Side-chain swaps in an antibody Fv against an HMA domain-containing protein

The target was an HMA domain-containing protein from Alphaproteobacteria.

Target sequence: MKKFKNAILMTTLLIGLSLTSNMAFANTPSQALVTVNGLVCDFCARALDKVFTKQEAVEDIDVNLDTKLITIDFKPEQSLEEEKIKELITDSGYDVVDVEFKE

Starting Fv, numbered sequentially along each chain: VH: EVQLVQSGAEVKKPGDSLKISCKGSGYSFITHIIGWVRQKPGKGLEWMGIIKPIRDETRYSPSSLGQVSISVDKSISTAYLQWSSLKASDTAMYYCARLERPPGSSNPGYTMDYWGQGTLVTVSS VL: QSVLTQPPSVSAAPGQKVTISCSGSNSNIGRNGVSWYQQLPETAPKLLIYENNQRPSGIPDRFSGSKSGTSATLGITGLQTGDEADYYCGTSGKSRYENVFGTGTKVTVL

Co-folded model of the target and the binder:
Amino acid sequence: MKKFKNAILMTTLLIGLSLTSNMAFANTPSQALVTVNGLVCDFCARALDKVFTKQEAVEDIDVNLDTKLITIDFKPEQSLEEEKIKELITDSGYDVVDVEFKE
Amino acid sequence: EVQLVQSGAEVKKPGDSLKISCKGSGYSFITHIIGWVRQKPGKGLEWMGIIKPIRDETRYSPSSLGQVSISVDKSISTAYLQWSSLKASDTAMYYCARLERPPGSSNPGYTMDYWGQGTLVTVSS
Amino acid sequence: QSVLTQPPSVSAAPGQKVTISCSGSNSNIGRNGVSWYQQLPETAPKLLIYENNQRPSGIPDRFSGSKSGTSATLGITGLQTGDEADYYCGTSGKSRYENVFGTGTKVTVL
């Protein structure tokens, strides 16, 4: 679930006060699962590992060359947007097949 | 076809050094964590530590920290468990295991999906 | 160091069902998937169940798992003499890199 509720805080009619102070944080995903093409070598996996571990929101990453699955774990109440994830992977020379966020 | 093959049994004396090995094959070695598990005679399984080969990153259990060293040689897909000075209480079966993040899992933890055959280490005077 | 609690032993006649409990805490079972391992006599452990209730390829469906809160259960139906083994639950601790095993349960076929 993406961060779609952040724009309406504070300034509009007070009817929205039914939501708690952590409403956006409750919808923040804890993990992204990315399926890729072209992930076939050890140095490729090392490159992706380095790219994602530099991101402040990322707690850890698991690059699996056998399943072609990248698992990205986010720090509490943080995440990366799908477009940023796709950008980092495609800039590394791989095709993104699918991105699935988990809570 | 995934295999973890460990070095042979060892009979040692207190104070000896020892390095045992675990060679992985049939999978991408650098993208899987290797763990070491100890089983003392008649006792249960006890986690000792892990290494993440892609970053040479180790973690140790409290009882293993400062007592053993875990390392890898990526060029030959081999993990090691090493003592500088063995004690009689180190007598145990030692297993290596591959840690895997199950596909589609939303849980942060790992599963030990393949295990080596074990290396029996006997330390006696 | 954390430990998951299991009964020391369970037993039943061939064809019957046994269950093995595994008790942990919010920091391990409560937040992580649970695995079960079978250790046949004189052999290395083998993965039986992962992610609470999933079976690896080659594990028959008479092995089942479940998790509720901070506890997990392994079920073995149609008990066979070849099932005599030690069974361990396992999960991660506070850190995903920490691994926690149960105390182990010996299954005896009468």

No binding experiments back what follows; structures and outcomes alike were computed.

Variant 1. Heavy-chain Thr31 to His, Arg101 to Phe and Gly104 to Phe came first. Thr31 had rested on target Val63 and Leu65, Arg101 had formed a salt bridge with target Asp73, and Gly104 had brushed target Leu33, Leu69 and Lys102. With these swaps, predicted binding weakened sharply. No reliable pose emerged, perhaps because of the lost charge pair or crowding by the rings. The starting design remained the running best.

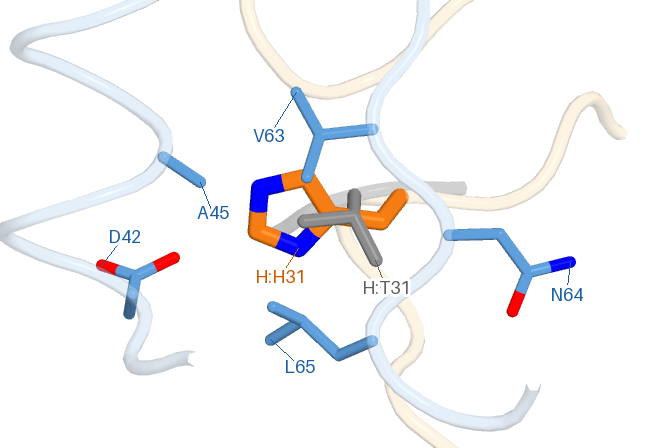
Heavy-chain Thr31 to His near target Val63 and Leu65, with the old side chain gray, the new one orange and target residues blue. Each close-up shows one of several predicted models, with close polar atoms joined by dashes; the text counts only contacts that most of the models share.

Variant 2. The swaps were heavy-chain Lys52 to Gly, Pro103 to Asp and Ser106 to Thr. Lys52 had paired with target Asp60 and hydrogen-bonded to the target's Ile61 backbone. Pro103 had grazed target Leu69, and Ser106 had leaned on target Lys102. Afterward, predicted affinity was lower, and the binder's placement was uncertain. Trading a positive charge for a negative one probably suited this acidic surface poorly.

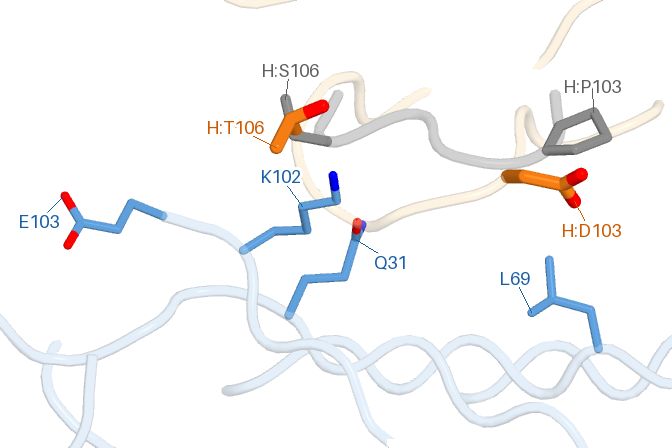
Heavy-chain Pro103 to Asp and Ser106 to Thr, laid onto the earlier pose, near target Leu69 and Lys102.

Variant 3. Heavy-chain Ser28 to Leu and Ile30 to Phe altered CDR-H1. Ser28 had touched target Leu65 and made a backbone hydrogen bond to target Asp66, while Ile30 had lain against target Asp42 and Arg46. According to the model, the pair greatly increased binding. Leu28 kept the hydrogen bond and contacted target Val40, Leu65 and Asp66, while Phe30 covered target Val40, Cys41, Asp42 and Leu65. Burying this nonpolar loop patch likely drove the gain. Heavy-chain Asp56 and Lys74 also gained salt bridges to target Arg46 and Asp42, respectively, although Thr31 lost its packing and Lys52 its salt bridge. This became the running best.

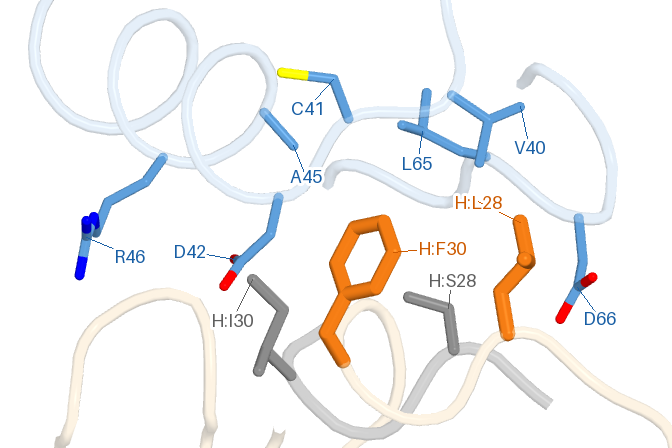
Heavy-chain Ser28 to Leu and Ile30 to Phe beside target Val40, Cys41, Asp42 and Leu65.

Variant 4. Heavy-chain Ile54 to Leu and Arg101 to Lys came with light-chain Asn99 to Gln. Ile54 had nestled among target Ala45, Arg46, Asp49 and Val63, Arg101 had paired with target Asp73, and Asn99 had lacked a steady contact. The set was predicted to be strongly unfavorable for binding. It gave no trustworthy pose, and the old contacts did not explain why such conservative swaps cost so much.

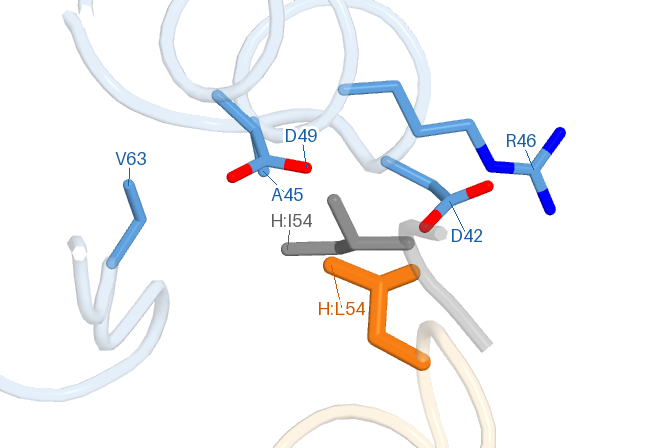
Heavy-chain Ile54 to Leu among target Ala45, Arg46, Asp49 and Val63.

Variant 5. Heavy-chain Asp56 to His and Ser105 to Asp accompanied light-chain Arg96 to Glu. Asp56 had paired with target Arg46, Ser105 had skimmed target Gln31, and Arg96 had bridged target Asp60 and Asp73. When these were modeled, the complex was severely destabilized and its geometry unresolved. Repulsion between Glu96 and those aspartates was the obvious suspect, though it was not tested alone.

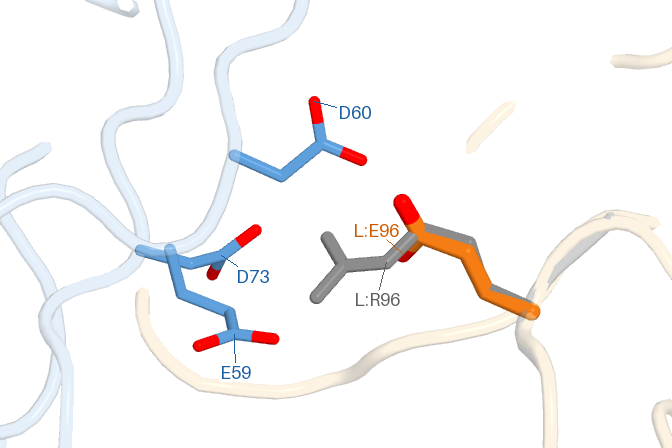
Light-chain Arg96 to Glu, laid onto the earlier pose, facing target Glu59, Asp60 and Asp73.

Variant 6. This combined heavy-chain Tyr27 to Asn, Arg55 to Phe and Pro103 to Ile. Arg55 had formed salt bridges with target Asp49 and Asp60, while Tyr27 and Pro103 had only grazed target Asp66 and Leu69, respectively. Once the swaps were introduced, predicted binding fell steeply, with no dependable pose. A nonpolar ring between carboxylates may have contributed.

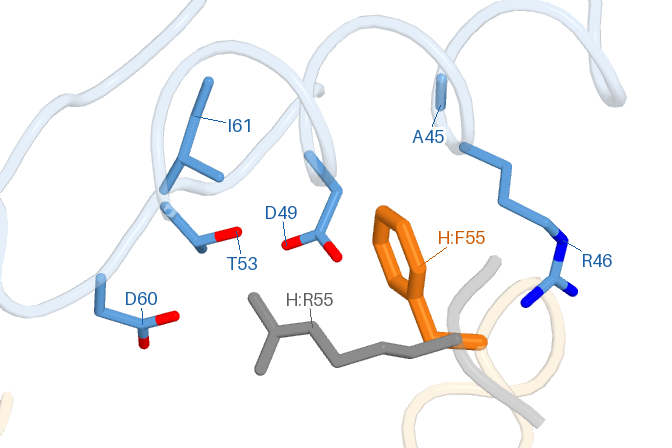
Heavy-chain Arg55 to Phe near target Asp49 and Asp60.

Variant 7. Heavy-chain Arg55 to Thr replaced the same partner of target Asp49 and Asp60, and Pro108 to Arg changed a CDR-H3 residue with no lasting target contact. After both swaps, computed affinity was much lower. The model could not place the binder with confidence. Threonine is short and neutral, so losing those salt bridges plausibly hurt in this background.

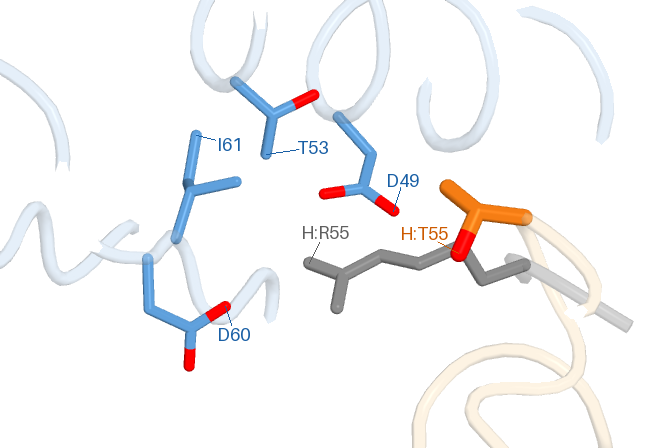
Heavy-chain Arg55 to Thr with target Asp49, Thr53, Asp60 and Ile61.

Variant 8. Heavy-chain Ile54 to Leu returned, now with light-chain Glu98 to Gln. Ile54 had sat against the target's Ala45, Arg46, Asp49 and Val63, whereas Glu98 had held no regular contact. In the model, the pair greatly decreased binding and left no convincing pose. The contacts offered no clear reason.

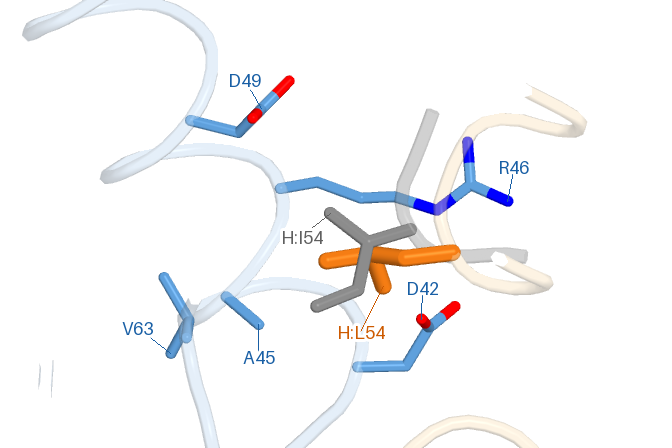
Heavy-chain Ile54 to Leu beside target Ala45, Arg46 and Asp49.

Variant 9. Heavy-chain Thr31 to Ser joined Ile54 to Leu and Pro108 to Arg. Thr31 had hydrogen-bonded to the target backbone at Val63 and Leu65, Ile54 had occupied the site around target Ala45, and Pro108 had had no steady partner. The combination was favorable for predicted binding. Ser31 and Leu54 kept their predecessors' contacts, so leucine could evidently fit there. Arg108 and light-chain Arg96 both gained salt bridges to target Glu59, and heavy-chain Arg55 packed against target Asp49, while Asp56 lost its bridge. The new charge pairs looked helpful, but this variant could not separate the swaps. All three entered the running best.

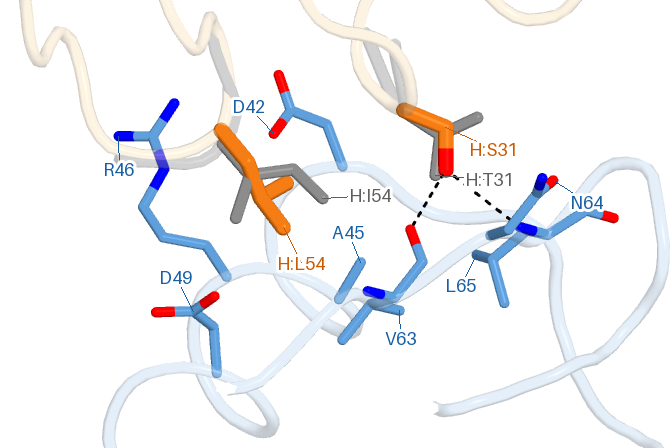
Heavy-chain Thr31 to Ser and Ile54 to Leu near target Ala45, Arg46, Val63 and Leu65.

Variant 10. The swaps were heavy-chain Tyr27 to Phe, Arg55 to Thr and Pro103 to Tyr. Tyr27 had brushed target Asp66 and Pro103 target Leu69, while Arg55 had engaged target Asp49, Asp60 and the Ile61 backbone. The modeled complex was destabilized. Phe27 still made only glancing contact, and Tyr103 settled on Leu69 and hydrogen-bonded to heavy-chain or target Glu100, but Thr55 kept only packing against Asp49. Heavy-chain Lys52 picked up a salt bridge to Asp49, and Ser31 lost its bond to target Val63. Arg55's missing polar contacts were the likeliest cost.

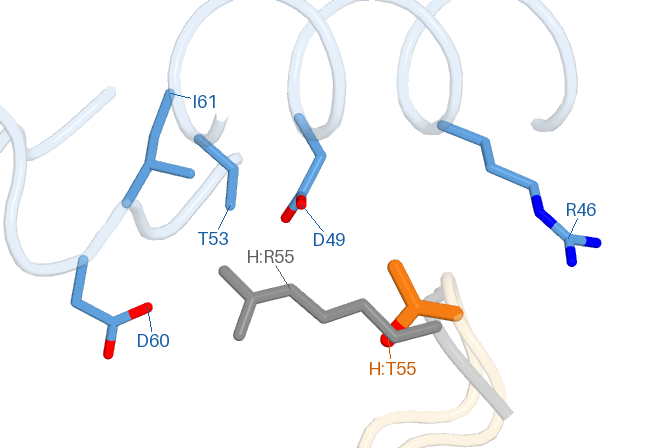
Heavy-chain Arg55 to Thr near target Asp49, Asp60 and Ile61.

Variant 11. Heavy-chain Phe30 to His came with Ser106 to Gln. Phe30 had covered target Val40, Cys41, Asp42 and Leu65, and Ser106 no longer had a consistent contact. With these introduced, predicted binding weakened drastically, and no firm pose remained. Histidine's smaller, more polar ring probably matched the nonpolar patch poorly.

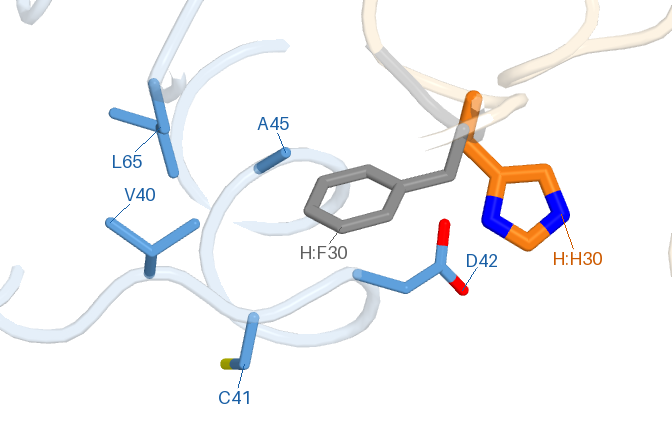
Heavy-chain Phe30 to His beside target Val40, Cys41 and Leu65.

Variant 12. Heavy-chain Phe30 to Ile restored the original residue at that patch, while Arg101 to Lys replaced a side chain lying on target Asp62 and paired with target Asp73. Predicted affinity was then far lower, with the binding mode undetermined. Isoleucine had not reached target Val40 or Cys41 in the starting design, so lost coverage seemed likely, though Lys101 may have shared the blame.

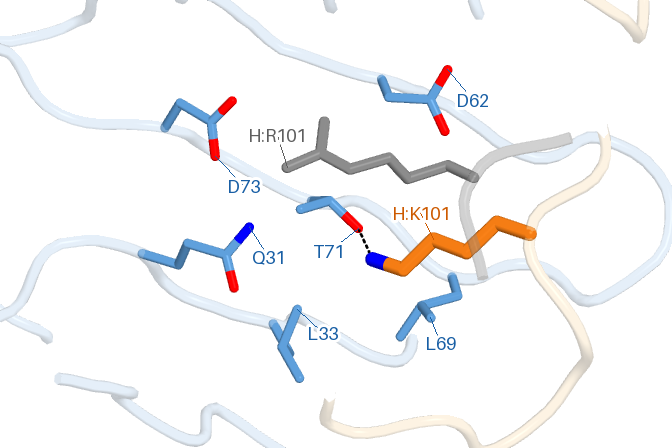
Heavy-chain Arg101 to Lys near target Asp62, Thr71 and Asp73.

Variant 13. Heavy-chain Leu54 to Ile and Arg108 to Pro undid two swaps from variant 9. Leu54 had contacted target Ala45, Arg46, Asp49 and Val63, and Arg108 had paired with target Glu59. According to the model, binding was essentially unaffected. Ile54 touched the same residues, both salt bridges to Glu59 disappeared, and heavy-chain Arg55 lost some contacts. That pointed to the remaining swap, Thr31 to Ser, as the main source of variant 9's gain, although its unchanged hydrogen bonds did not explain why. The running best kept Leu54 and Arg108.

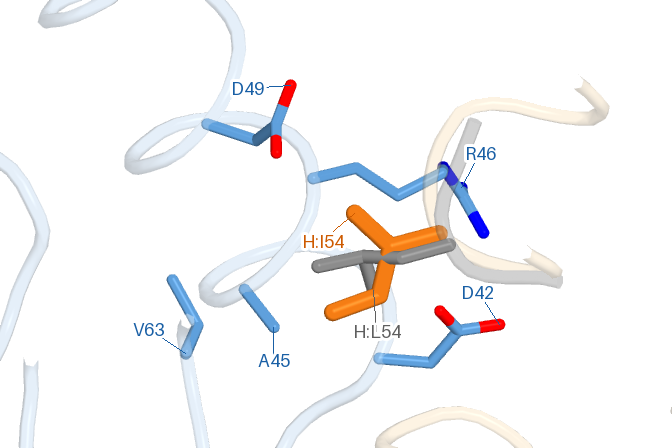
Heavy-chain Leu54 to Ile among target Ala45, Arg46, Asp49 and Val63.

Variant 14. Heavy-chain Tyr27 to Phe and Pro103 to Tyr were combined with Asp113 to Phe. Tyr27 and Pro103 had skimmed target Asp66 and Leu69, respectively, and Asp113 had made no persistent contact. These swaps were predicted to favor binding. Tyr103 lay against Leu69, plausibly burying more nonpolar surface, while Phe27 and Phe113 added no direct contact. Heavy-chain Pro53 and Asp56 engaged target Arg46, and Arg108 reached the target's Ser30 backbone, though heavy-chain Glu100 lost its hydrogen bond to target Asn64. The contrast with variant 10 suggested that Arg55 helped, but Phe113 also differed. This became the running best.

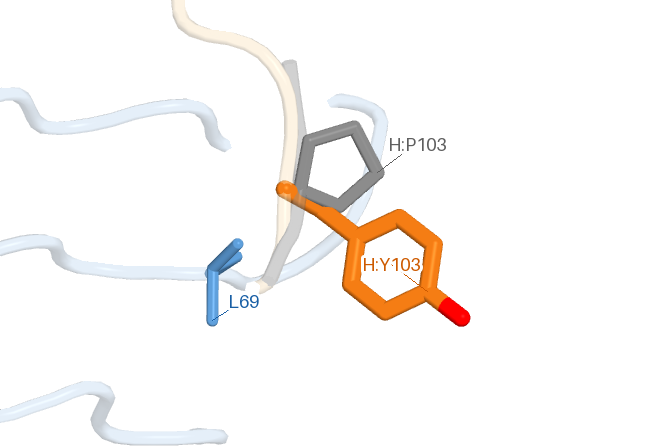
Heavy-chain Pro103 to Tyr next to target Leu69.

Variant 15. The swaps were heavy-chain Ile33 to Trp, Arg55 to Thr and Arg101 to Lys. Ile33 had lacked a steady contact, Arg55 had bridged target Asp49 and Asp60, and Arg101 had met target Asp62 and Asp73. When modeled, the complex was about as stable as the running best. Trp33 found no partner and Thr55 hardly reached Asp49. However, Lys101 paired with both Asp60 and Asp73, heavy-chain Lys52 with Asp49, and heavy-chain Tyr110 hydrogen-bonded to Asp60. These neighbors apparently covered for Arg55. The swaps were not kept.

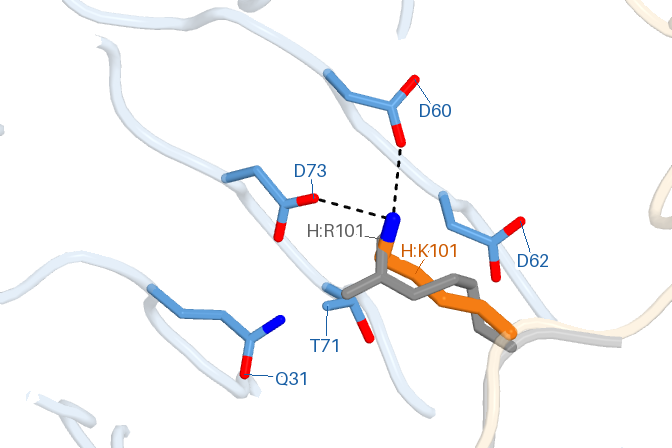
Heavy-chain Arg101 to Lys with target Asp60, Asp62, Thr71 and Asp73.

Variant 16. Heavy-chain Arg101 to Lys came with light-chain Glu98 to Gln and Asn99 to Gln. Arg101 had contacted target Asp62 and Asp73, while neither light-chain residue had a steady partner. With the swaps in place, predicted binding weakened. Lys101 kept those contacts and added target Thr71, heavy-chain Lys52 and Tyr110 gained polar contacts, and neither glutamine engaged the target. The contacts did not explain the decline, though a change in CDR-L3 shape was possible.

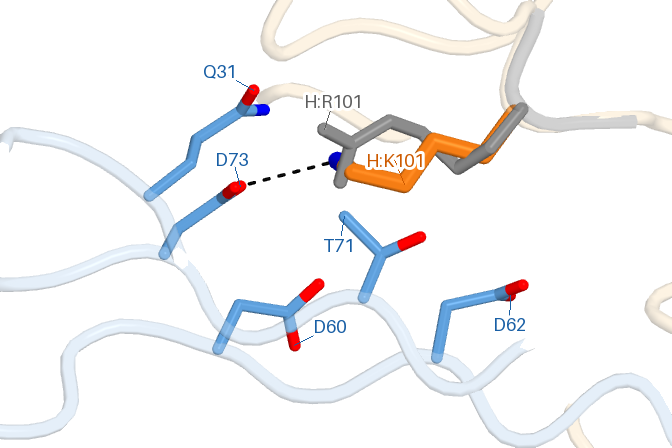
Heavy-chain Arg101 to Lys beside target Gln31, Asp62, Thr71 and Asp73.

The best design overall was variant 14, with a confidently modeled interface and far better predicted binding than the start. It carried heavy-chain Phe27, Leu28, Phe30, Ser31, Leu54, Tyr103, Arg108 and Phe113, with the light chain unchanged.

Final sequence: VH: EVQLVQSGAEVKKPGDSLKISCKGSGFLFFSHIIGWVRQKPGKGLEWMGIIKPLRDETRYSPSSLGQVSISVDKSISTAYLQWSSLKASDTAMYYCARLERPYGSSNRGYTMFYWGQGTLVTVSS VL: QSVLTQPPSVSAAPGQKVTISCSGSNSNIGRNGVSWYQQLPETAPKLLIYENNQRPSGIPDRFSGSKSGTSATLGITGLQTGDEADYYCGTSGKSRYENVFGTGTKVTVL

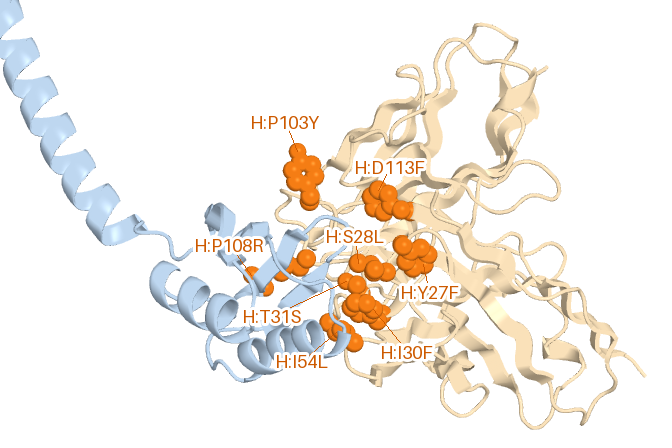
The final complex, with the target pale blue, the binder pale orange and side chains that differ from the start as orange spheres.

The predictions favored nonpolar coverage of target Val40, Cys41 and Leu65 by heavy-chain Leu28 and Phe30, with a small serine at 31 bonding to the target backbone. Heavy-chain 54 took either leucine or isoleucine against the target helix once Ser31 was present. An aromatic residue at heavy-chain 103 appeared to suit target Leu69, though it was never tested alone.

They also favored positive side chains facing target Asp49, Asp60 and Asp73, supplied by heavy-chain Arg55 and Arg101 and light-chain Arg96. Heavy-chain Asp56 and Lys74 complemented target Arg46 and Asp42, while the bridges to target Glu59 seemed optional. The models argued against a smaller or more polar residue at heavy-chain 30, new acids facing the acidic strands, and removing a positive charge with no neighbor to take over. Even the mild swaps at light-chain 98 and 99 appeared only in variants with weaker predicted binding.